# Nanobody variants against cob(I)yrinic acid a,c-diamide adenosyltransferase

The target was cob(I)yrinic acid a,c-diamide adenosyltransferase from Eubacteriales.

Target sequence: MKHLYFGDGKGKTTAAIGIAVRAAGSNLKVLFVQFLKTEFSGERHVLSHTENVTLTFCPADLKFTFQMNEKEKAQAAKIFKGIFDRSVTLALTEKYDMVVFDEIIDAINAEMLTESEVVEFITNAPSSMEIVMTGHNPSQKMIDLCDYVTEFKKIKHPYDRGITGRIGVEF

Starting nanobody, numbered sequentially rather than by an antibody scheme: EVQLVESGGGLVQPGGSLTLSCAASGFTYDPDSMAWYRQAPGKKRELVAYIFGDVLKRYMKSVKGRFTISRDNAKNSVYLQMNSLRAEDTAVYYCAAFDVEELATYWGQGTLVTVSS

Structure prediction before any mutation:
Amino acid sequence: MKHLYFGDGKGKTTAAIGIAVRAAGSNLKVLFVQFLKTEFSGERHVLSHTENVTLTFCPADLKFTFQMNEKEKAQAAKIFKGIFDRSVTLALTEKYDMVVFDEIIDAINAEMLTESEVVEFITNAPSSMEIVMTGHNPSQKMIDLCDYVTEFKKIKHPYDRGITGRIGVEF
Amino acid sequence: EVQLVESGGGLVQPGGSLTLSCAASGFTYDPDSMAWYRQAPGKKRELVAYIFGDVLKRYMKSVKGRFTISRDNAKNSVYLQMNSLRAEDTAVYYCAAFDVEELATYWGQGTLVTVSS
Repeated sequence: MKHLYFGDGKGKTTAAIGIAVRAAGSNLKVLFVQFLKTEFSGERHVLSHTENVTLTFCPADLKFTFQMNEKEKAQAAKIFKGIFDRSVTLALTEKYDMVVFDEIIDAINAEMLTESEVVEFITNAPSSMEIVMTGHNPSQKMIDLCDYVTEFKKIKHPYDRGITGRIGVEF
Repeated sequence: EVQLVESGGGLVQPGGSLTLSCAASGFTYDPDSMAWYRQAPGKKRELVAYIFGDVLKRYMKSVKGRFTISRDNAKNSVYLQMNSLRAEDTAVYYCAAFDVEELATYWGQGTLVTVSS
């Protein structure tokens, strides 16, 4: 099954962590791949010590791709493509039950990955593999390819009244 | 076996300078990116600077303009030039490299930088 958690609301990564932990606790093999996160975000500390979860490395602070010139973007894209290609290979050869691509939609929109290569993987993946993707603004094609599609809609947010990120809650 | 070895830490007065070095060995291919992290007592380890390839460099806000990351691909080494050092820069500094083929981050043992009068 293909799962897509999208939208501007808080909770997409939290939902992806929740499904990963549930699967791992049921003795399923989970490959957890995060794009556009820091290496030391709070969930990574726990996931790196969770049985049945393989946590891939996460390049620090590449979420600000809009600040990059074309040479910088090209170098960053090689890294994201390498992570994606190697994660796909690992998922297939080691027969993972679940693969989580946290913020892969944002990586596509930042032009760090092409949509066609992601679509090719999710379309041709084994039927027994659960694939979980998160991000803000997926294409209609990506939505149409997924079985479970959940929008996280922002109704109200503390940032609108000056509250900023807090350790262990927003990070 | 992959190894990262930091050097160049020590005691320095506020306003002083240090250059940290990190020598990488044991990689099948040269790592595409390397970084410096630091950890002060009782704090979480935080990213200080990273370099991807030979062009993409990024710094944490508090060190921008004072610190410079660079690498020497011929020696598989990364450097952190630290200028205008402040007491808040006191920490253990860690070199990190990541290997896309193994999907892994490798860490050095750390080098202590103490900034005090």

All structures and binding effects described here were computed, not measured.

Mutant 1. Under F52L+R58N, predicted binding was about the same as for the starting nanobody, which remained the baseline. In the binder's CDR2, F52 had rested against target P59, L62 and I79, whereas leucine lay against A76 and I79 on a target helix. Binder R58 had formed a salt bridge with target E72, but the shorter, neutral asparagine only grazed target F64. Elsewhere, binder F98 gained contact with target I83, and binder R45 lost its packing against target F40. Leucine seemed an adequate nonpolar replacement and the salt bridge dispensable, although opposing effects could have cancelled.

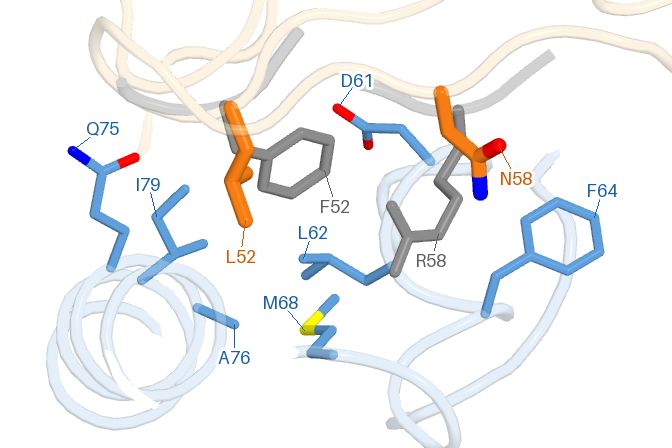
F52L+R58N near target F64, A76 and I79, with old side chains in gray, new ones in orange and target residues in blue. These views use one predicted model apiece and draw its polar contacts as dashes; the text follows the consensus of the predictions, so the two can differ.

Mutant 2. For F52Q+F98I, the predicted affinity declined. In the baseline, binder F52 met target P59, L62 and I79, while F98 in CDR3 lay against F57 on a target strand. The mutant could not be placed reliably on the target, so its contacts were unknown. A polar glutamine may have suited the nonpolar patch poorly, or isoleucine may have been unable to replace the aromatic packing at position 98.

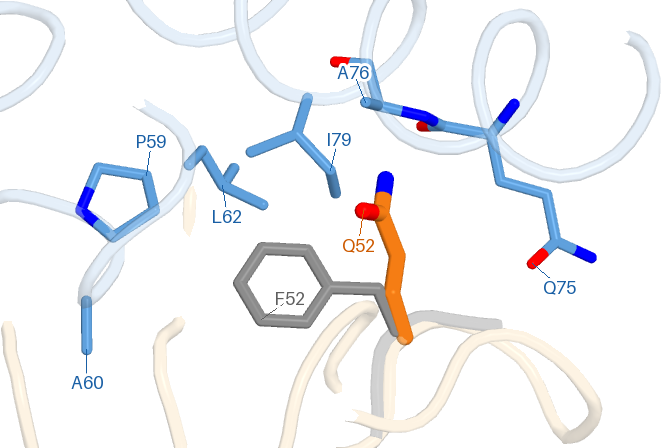
F52Q laid onto the baseline pose, with target P59, L62 and I79.

Mutant 3. D32V+L103Y rendered the nanobody a weaker binder in the prediction. D32 in CDR1 had only brushed target I79, but L103 in CDR3 had sat between target strand residue T56 and helix residues I83 and R86. No dependable pose emerged for the mutant. Tyrosine's larger ring and hydroxyl may have fitted badly between strand and helix, though an effect of D32V could not be excluded.

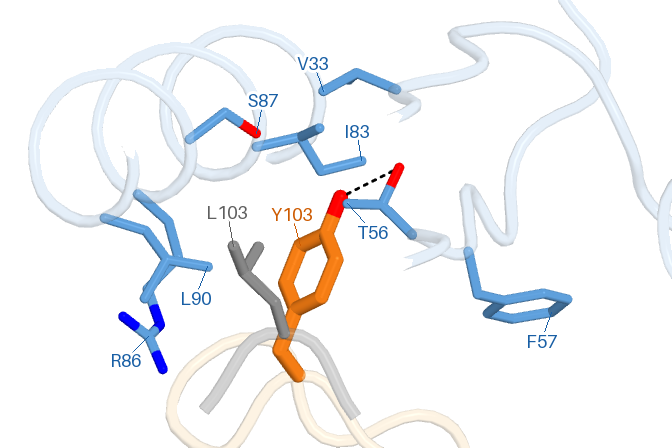
L103Y among target T56, I83, R86, S87 and L90.

Mutant 4. After G53V+V100Q, modelled binding was worse than that of the baseline. Binder G53 had made marginal contact with target Q75, and binder V100 had packed against target G82. A glycine leaves a shallow spot on a helix that a compact nonpolar side chain can cover, a role to which glutamine is less suited. Valine at position 53 could also have restricted the CDR2 backbone. Both explanations were tentative, since the mutant's placement was uncertain.

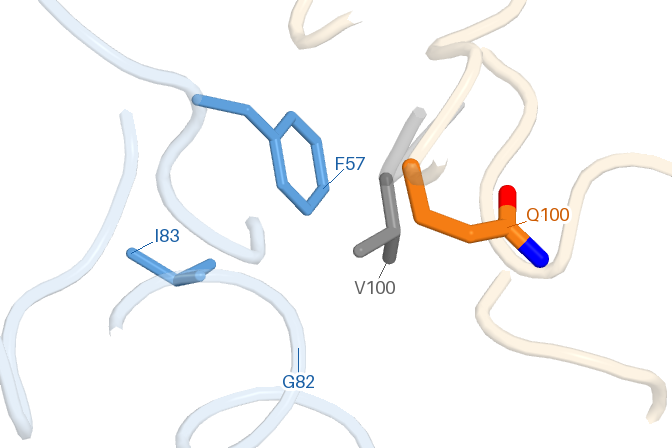
V100Q beside target F57, G82 and I83.

Mutant 5. With Y50K+R58G, computed binding deteriorated relative to the baseline. Binder Y50 had lain along target loop residues A60, D61 and L62 and hydrogen-bonded to the D61 backbone, while binder R58 had paired with target E72. The prediction gave no trustworthy new contacts. Because mutant 1 had tolerated losing the salt bridge, removal of the tyrosine ring and hydroxyl was a plausible cause, but glycine at position 58 might also have loosened CDR2.

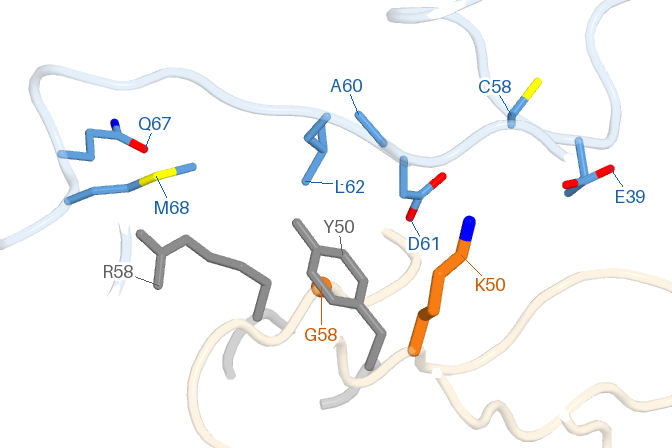
Y50K+R58G with target E39, A60, D61 and L62.

Mutant 6. Against the target, D30R+V55I was predicted to perform far better than the baseline, and both substitutions were carried forward. Position 30 in CDR1 made no steady target contact as either residue. Binder V55 had only skimmed target K71, E72 and Q75, whereas I55 packed against K71 and E72 and hydrogen-bonded through its backbone to Q75. The binder's framework also gained contacts: Y37 bonded to the backbone of target T38, L47 packed against that threonine, and K44 reached target F171. Binder F52 lost contact with target L62, and binder R58 lost its salt bridge to target E72. Isoleucine's extra carbon may have helped CDR2 reach the helix, although an indirect contribution from the charge reversal at position 30 remained possible.

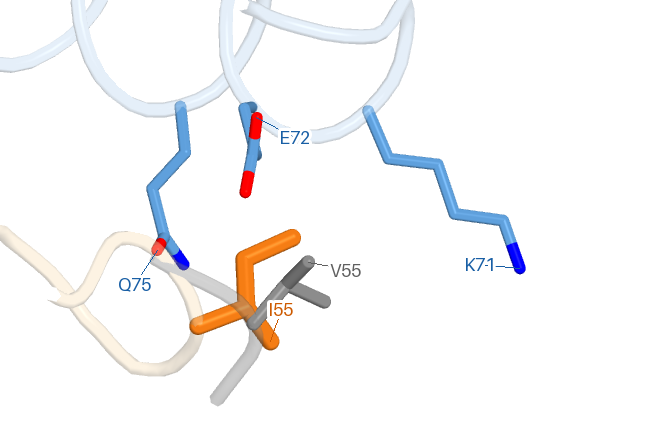
V55I beside target K71, E72 and Q75.

Mutant 7. Under A35F+F52V, predicted binding was far worse than for the new baseline. A35 in CDR1 had been just within reach of target P59, and binder F52 had nestled among target C58, A60, A76, I79 and F80. The mutant had no well-defined position on the target. Phenylalanine at position 35 may have crowded the target loop, while valine, shorter than the leucine tolerated earlier, may have left the space at position 52 underfilled.

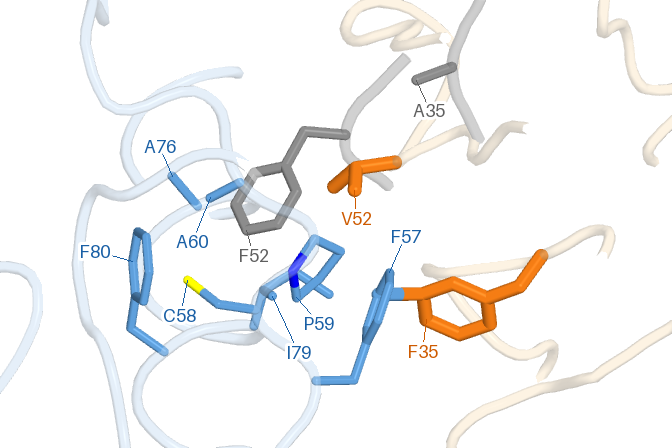
A35F+F52V with target C58, P59, A60, A76, I79 and F80.

Mutant 8. For F52L+L56V, the predicted affinity improved, and this mutant became the baseline. Binder L52 kept the phenylalanine's contacts with target A60, A76 and I79 but gave up those with C58 and F80. Binder V56 lay against target M68 and E72, just as leucine had. These contacts did not explain the gain. F52L had also appeared in the neutral mutant 1, but with another partner and background, so neither substitution could be credited alone.

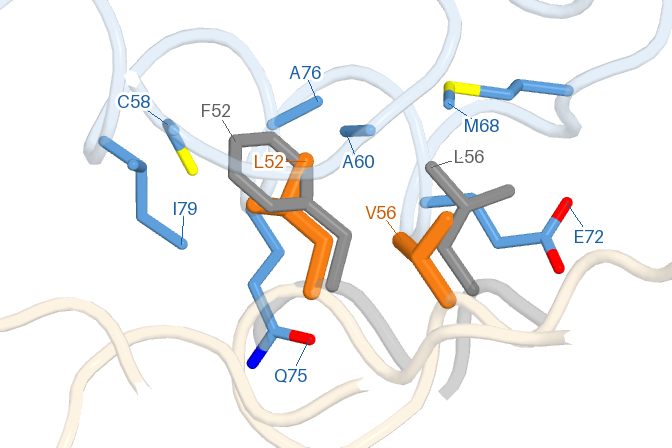
F52L+L56V with target A60, M68, E72, A76 and I79.

Mutant 9. L103I+A104V left the nanobody with much weaker predicted binding. In the baseline, binder L103 packed among target T56, I83, R86, S87 and L90, and its backbone hydrogen-bonded to T56. Its neighbour A104 touched that threonine only lightly. The mutant yielded no reliable pose. Isoleucine and valine both branch close to the backbone, which may have disturbed the fit of CDR3 along the target strand even though both positions stayed nonpolar.

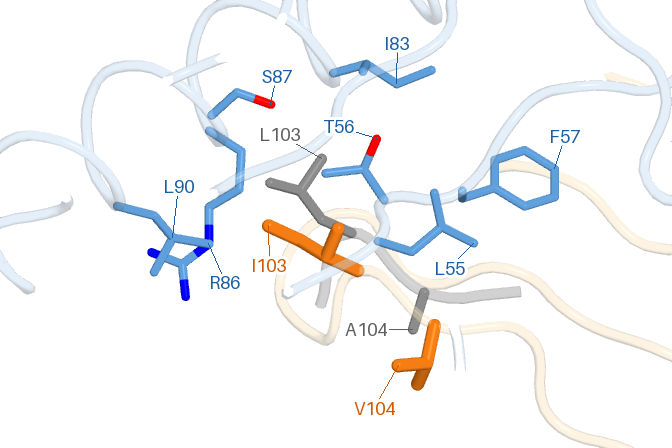
L103I+A104V near target T56, I83, R86, S87 and L90.

Mutant 10. Binding after G53N+L103Q was computed to be far poorer than that of the baseline. Binder G53 had lain at the edge of contact with target Q75 and I79, and binder L103 had filled the space between target T56 and the helix bearing I83 and L90. Where the new side chains would sit was unresolved. Burying a polar amide in place of leucine was probably costly, though losing glycine's flexibility could also have mattered, as in mutant 4.

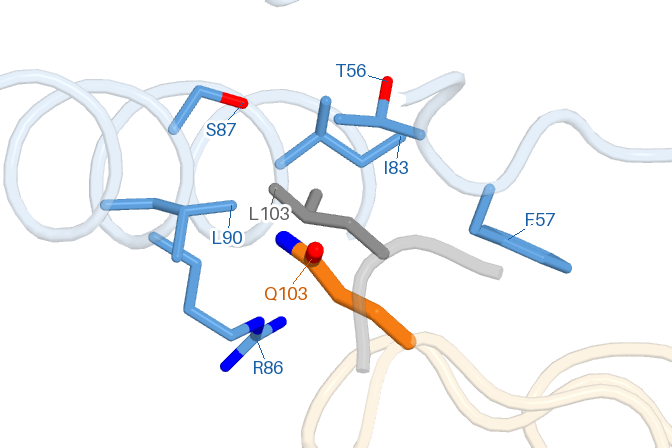
L103Q among target T56, I83, R86 and L90.

Mutant 11. With S33T+L52N, modelled binding deteriorated sharply from the baseline. S33 in CDR1 had hydrogen-bonded to the backbone of target P59, and binder L52 had covered target A60, A76 and I79. No convincing complex was obtained. Asparagine is close to leucine in shape but polar, so this result and mutant 2 both suggested a preference for nonpolar residues at position 52. Threonine kept a hydroxyl at position 33, but its added methyl might have hindered the hydrogen bond.

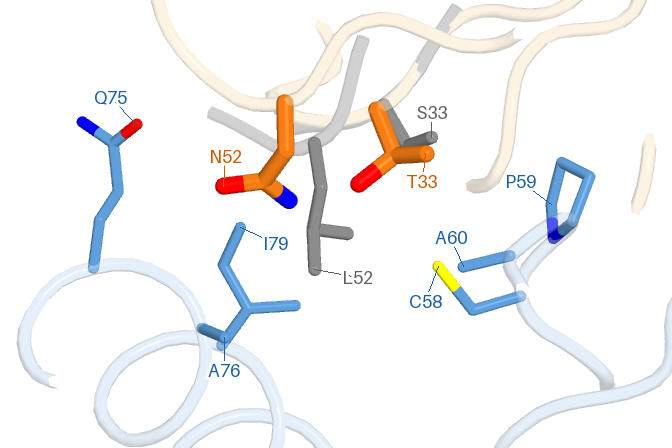
S33T+L52N laid onto the baseline pose, with target P59, A60, A76 and I79.

Mutant 12. The V56H+L103Q variant was expected to bind far less well than the baseline. Binder V56 had rested on target M68 and E72, and binder L103 had bridged target T56 and the helix from I83 to L90. The mutant's pose was too uncertain to assign contacts. A second large loss with L103Q made that substitution more suspect, although the bulkier, more polar histidine might also have sat poorly against the target's methionine.

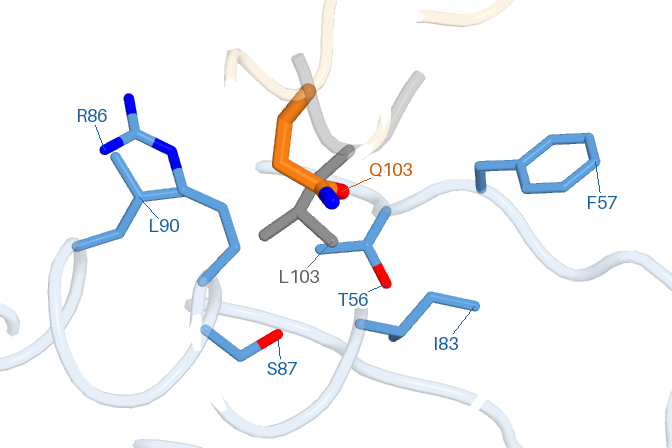
L103Q with target T56, F57, I83, S87 and L90.

Mutant 13. D32Y+L103S made the nanobody a much weaker binder in the model. In the baseline, binder D32 packed against target I79, and binder L103 reached from target T56 to I83, R86, S87 and L90. Neither replacement could be located with confidence. Serine was probably too small and polar to fill the leucine's place, and tyrosine may have crowded the helix. As in mutant 3, positions 32 and 103 changed together, so their effects could not be separated.

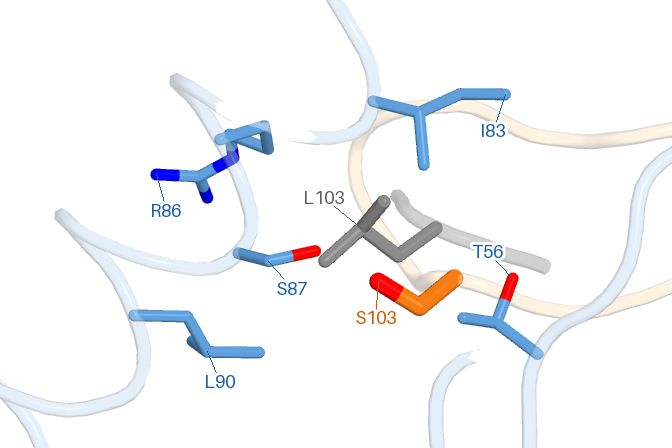
L103S laid onto the baseline pose, with target T56, I83, R86, S87 and L90.

Mutant 14. After Y50R+I55Y, predicted binding fell far below that of the baseline. Binder Y50 had packed against target A60 and D61 and bonded to the D61 backbone; arginine instead formed salt bridges with target E39 and D61 and leaned on P59. Binder Y55 packed against target K71 and Q75 but lacked isoleucine's contact with E72 and its backbone hydrogen bond to Q75. Binder S33 also lost its hydrogen bond to target P59, and binder A35 and Y37 lost their packing against that proline. The new salt bridges apparently did not compensate for the lost close fit.

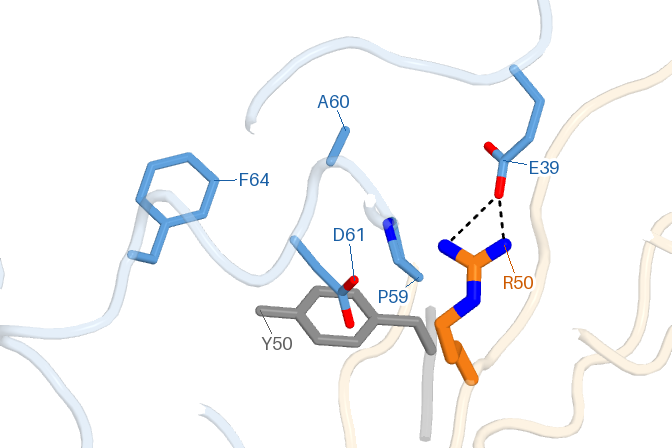
Y50R near target E39, P59, A60 and D61.

Mutant 15. With D54P+L103N, computed binding deteriorated greatly relative to the baseline. The backbone of binder D54 had hydrogen-bonded to target Q75, while binder L103 had bonded to target T56 and packed against the adjacent helix. The prediction did not settle on a credible pose. Proline could have distorted the CDR2 turn, and asparagine again put a polar group in the leucine's largely nonpolar site.

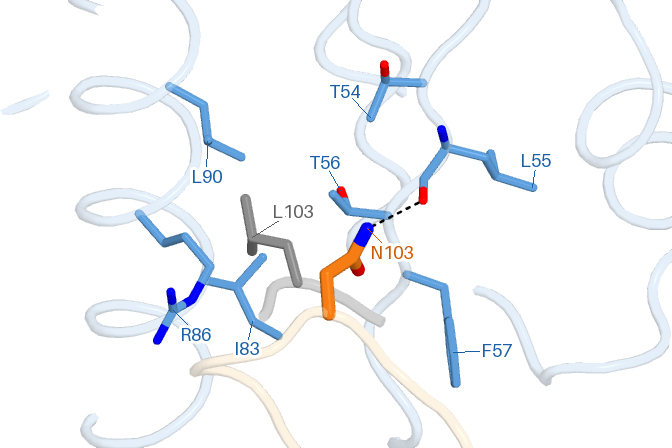
L103N among target T56, I83, R86 and L90.

The best design was mutant 8, which carried D30R+F52L+V55I+L56V. It was predicted to bind far better than the starting nanobody, with moderate confidence in its modelled interface.

Final sequence: EVQLVESGGGLVQPGGSLTLSCAASGFTYRPDSMAWYRQAPGKKRELVAYILGDIVKRYMKSVKGRFTISRDNAKNSVYLQMNSLRAEDTAVYYCAAFDVEELATYWGQGTLVTVSS

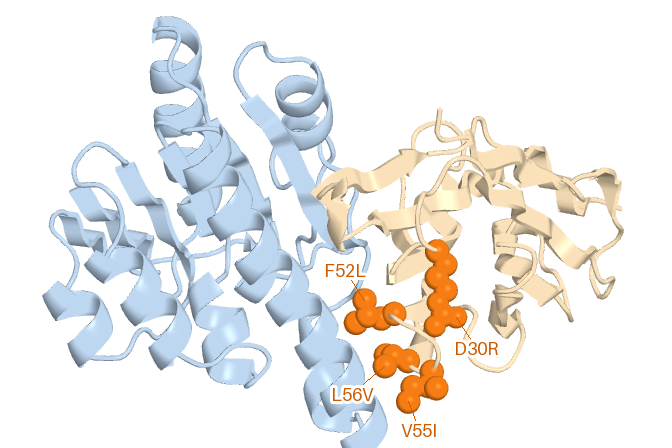
The whole final complex, with the target in pale blue, the binder in pale orange and the side chains of D30R+F52L+V55I+L56V as orange spheres.

Overall, the predictions favored medium-sized nonpolar side chains in CDR2: binder L52 against target A60, A76 and I79, binder I55 against target K71 and E72, and binder V56 against target M68 and E72. In CDR3, they favored keeping L103 between the target strand and helix, an aromatic F98 against target F57 and I83, and a compact V100 over target G82. Every mutant that replaced L103, whether with tyrosine, isoleucine, glutamine, serine or asparagine, had weaker predicted binding.

The favored design also held the target's P59–D61 loop through the hydrogen bonds of binder S33 and Y50, with a small A35 alongside. Its framework contributed as well, with R45 and W107 against target F40 and K44 in a salt bridge with target E39. The salt bridge from binder R58 to target E72 was present in the final model but had not appeared essential.

The predictions argued against polar side chains at binder positions 52, 100 and 103, a positive charge in place of Y50, added bulk at positions 35 and 53, and proline at position 54. Every mutant carried two substitutions, so each of these single-position preferences remained an inference.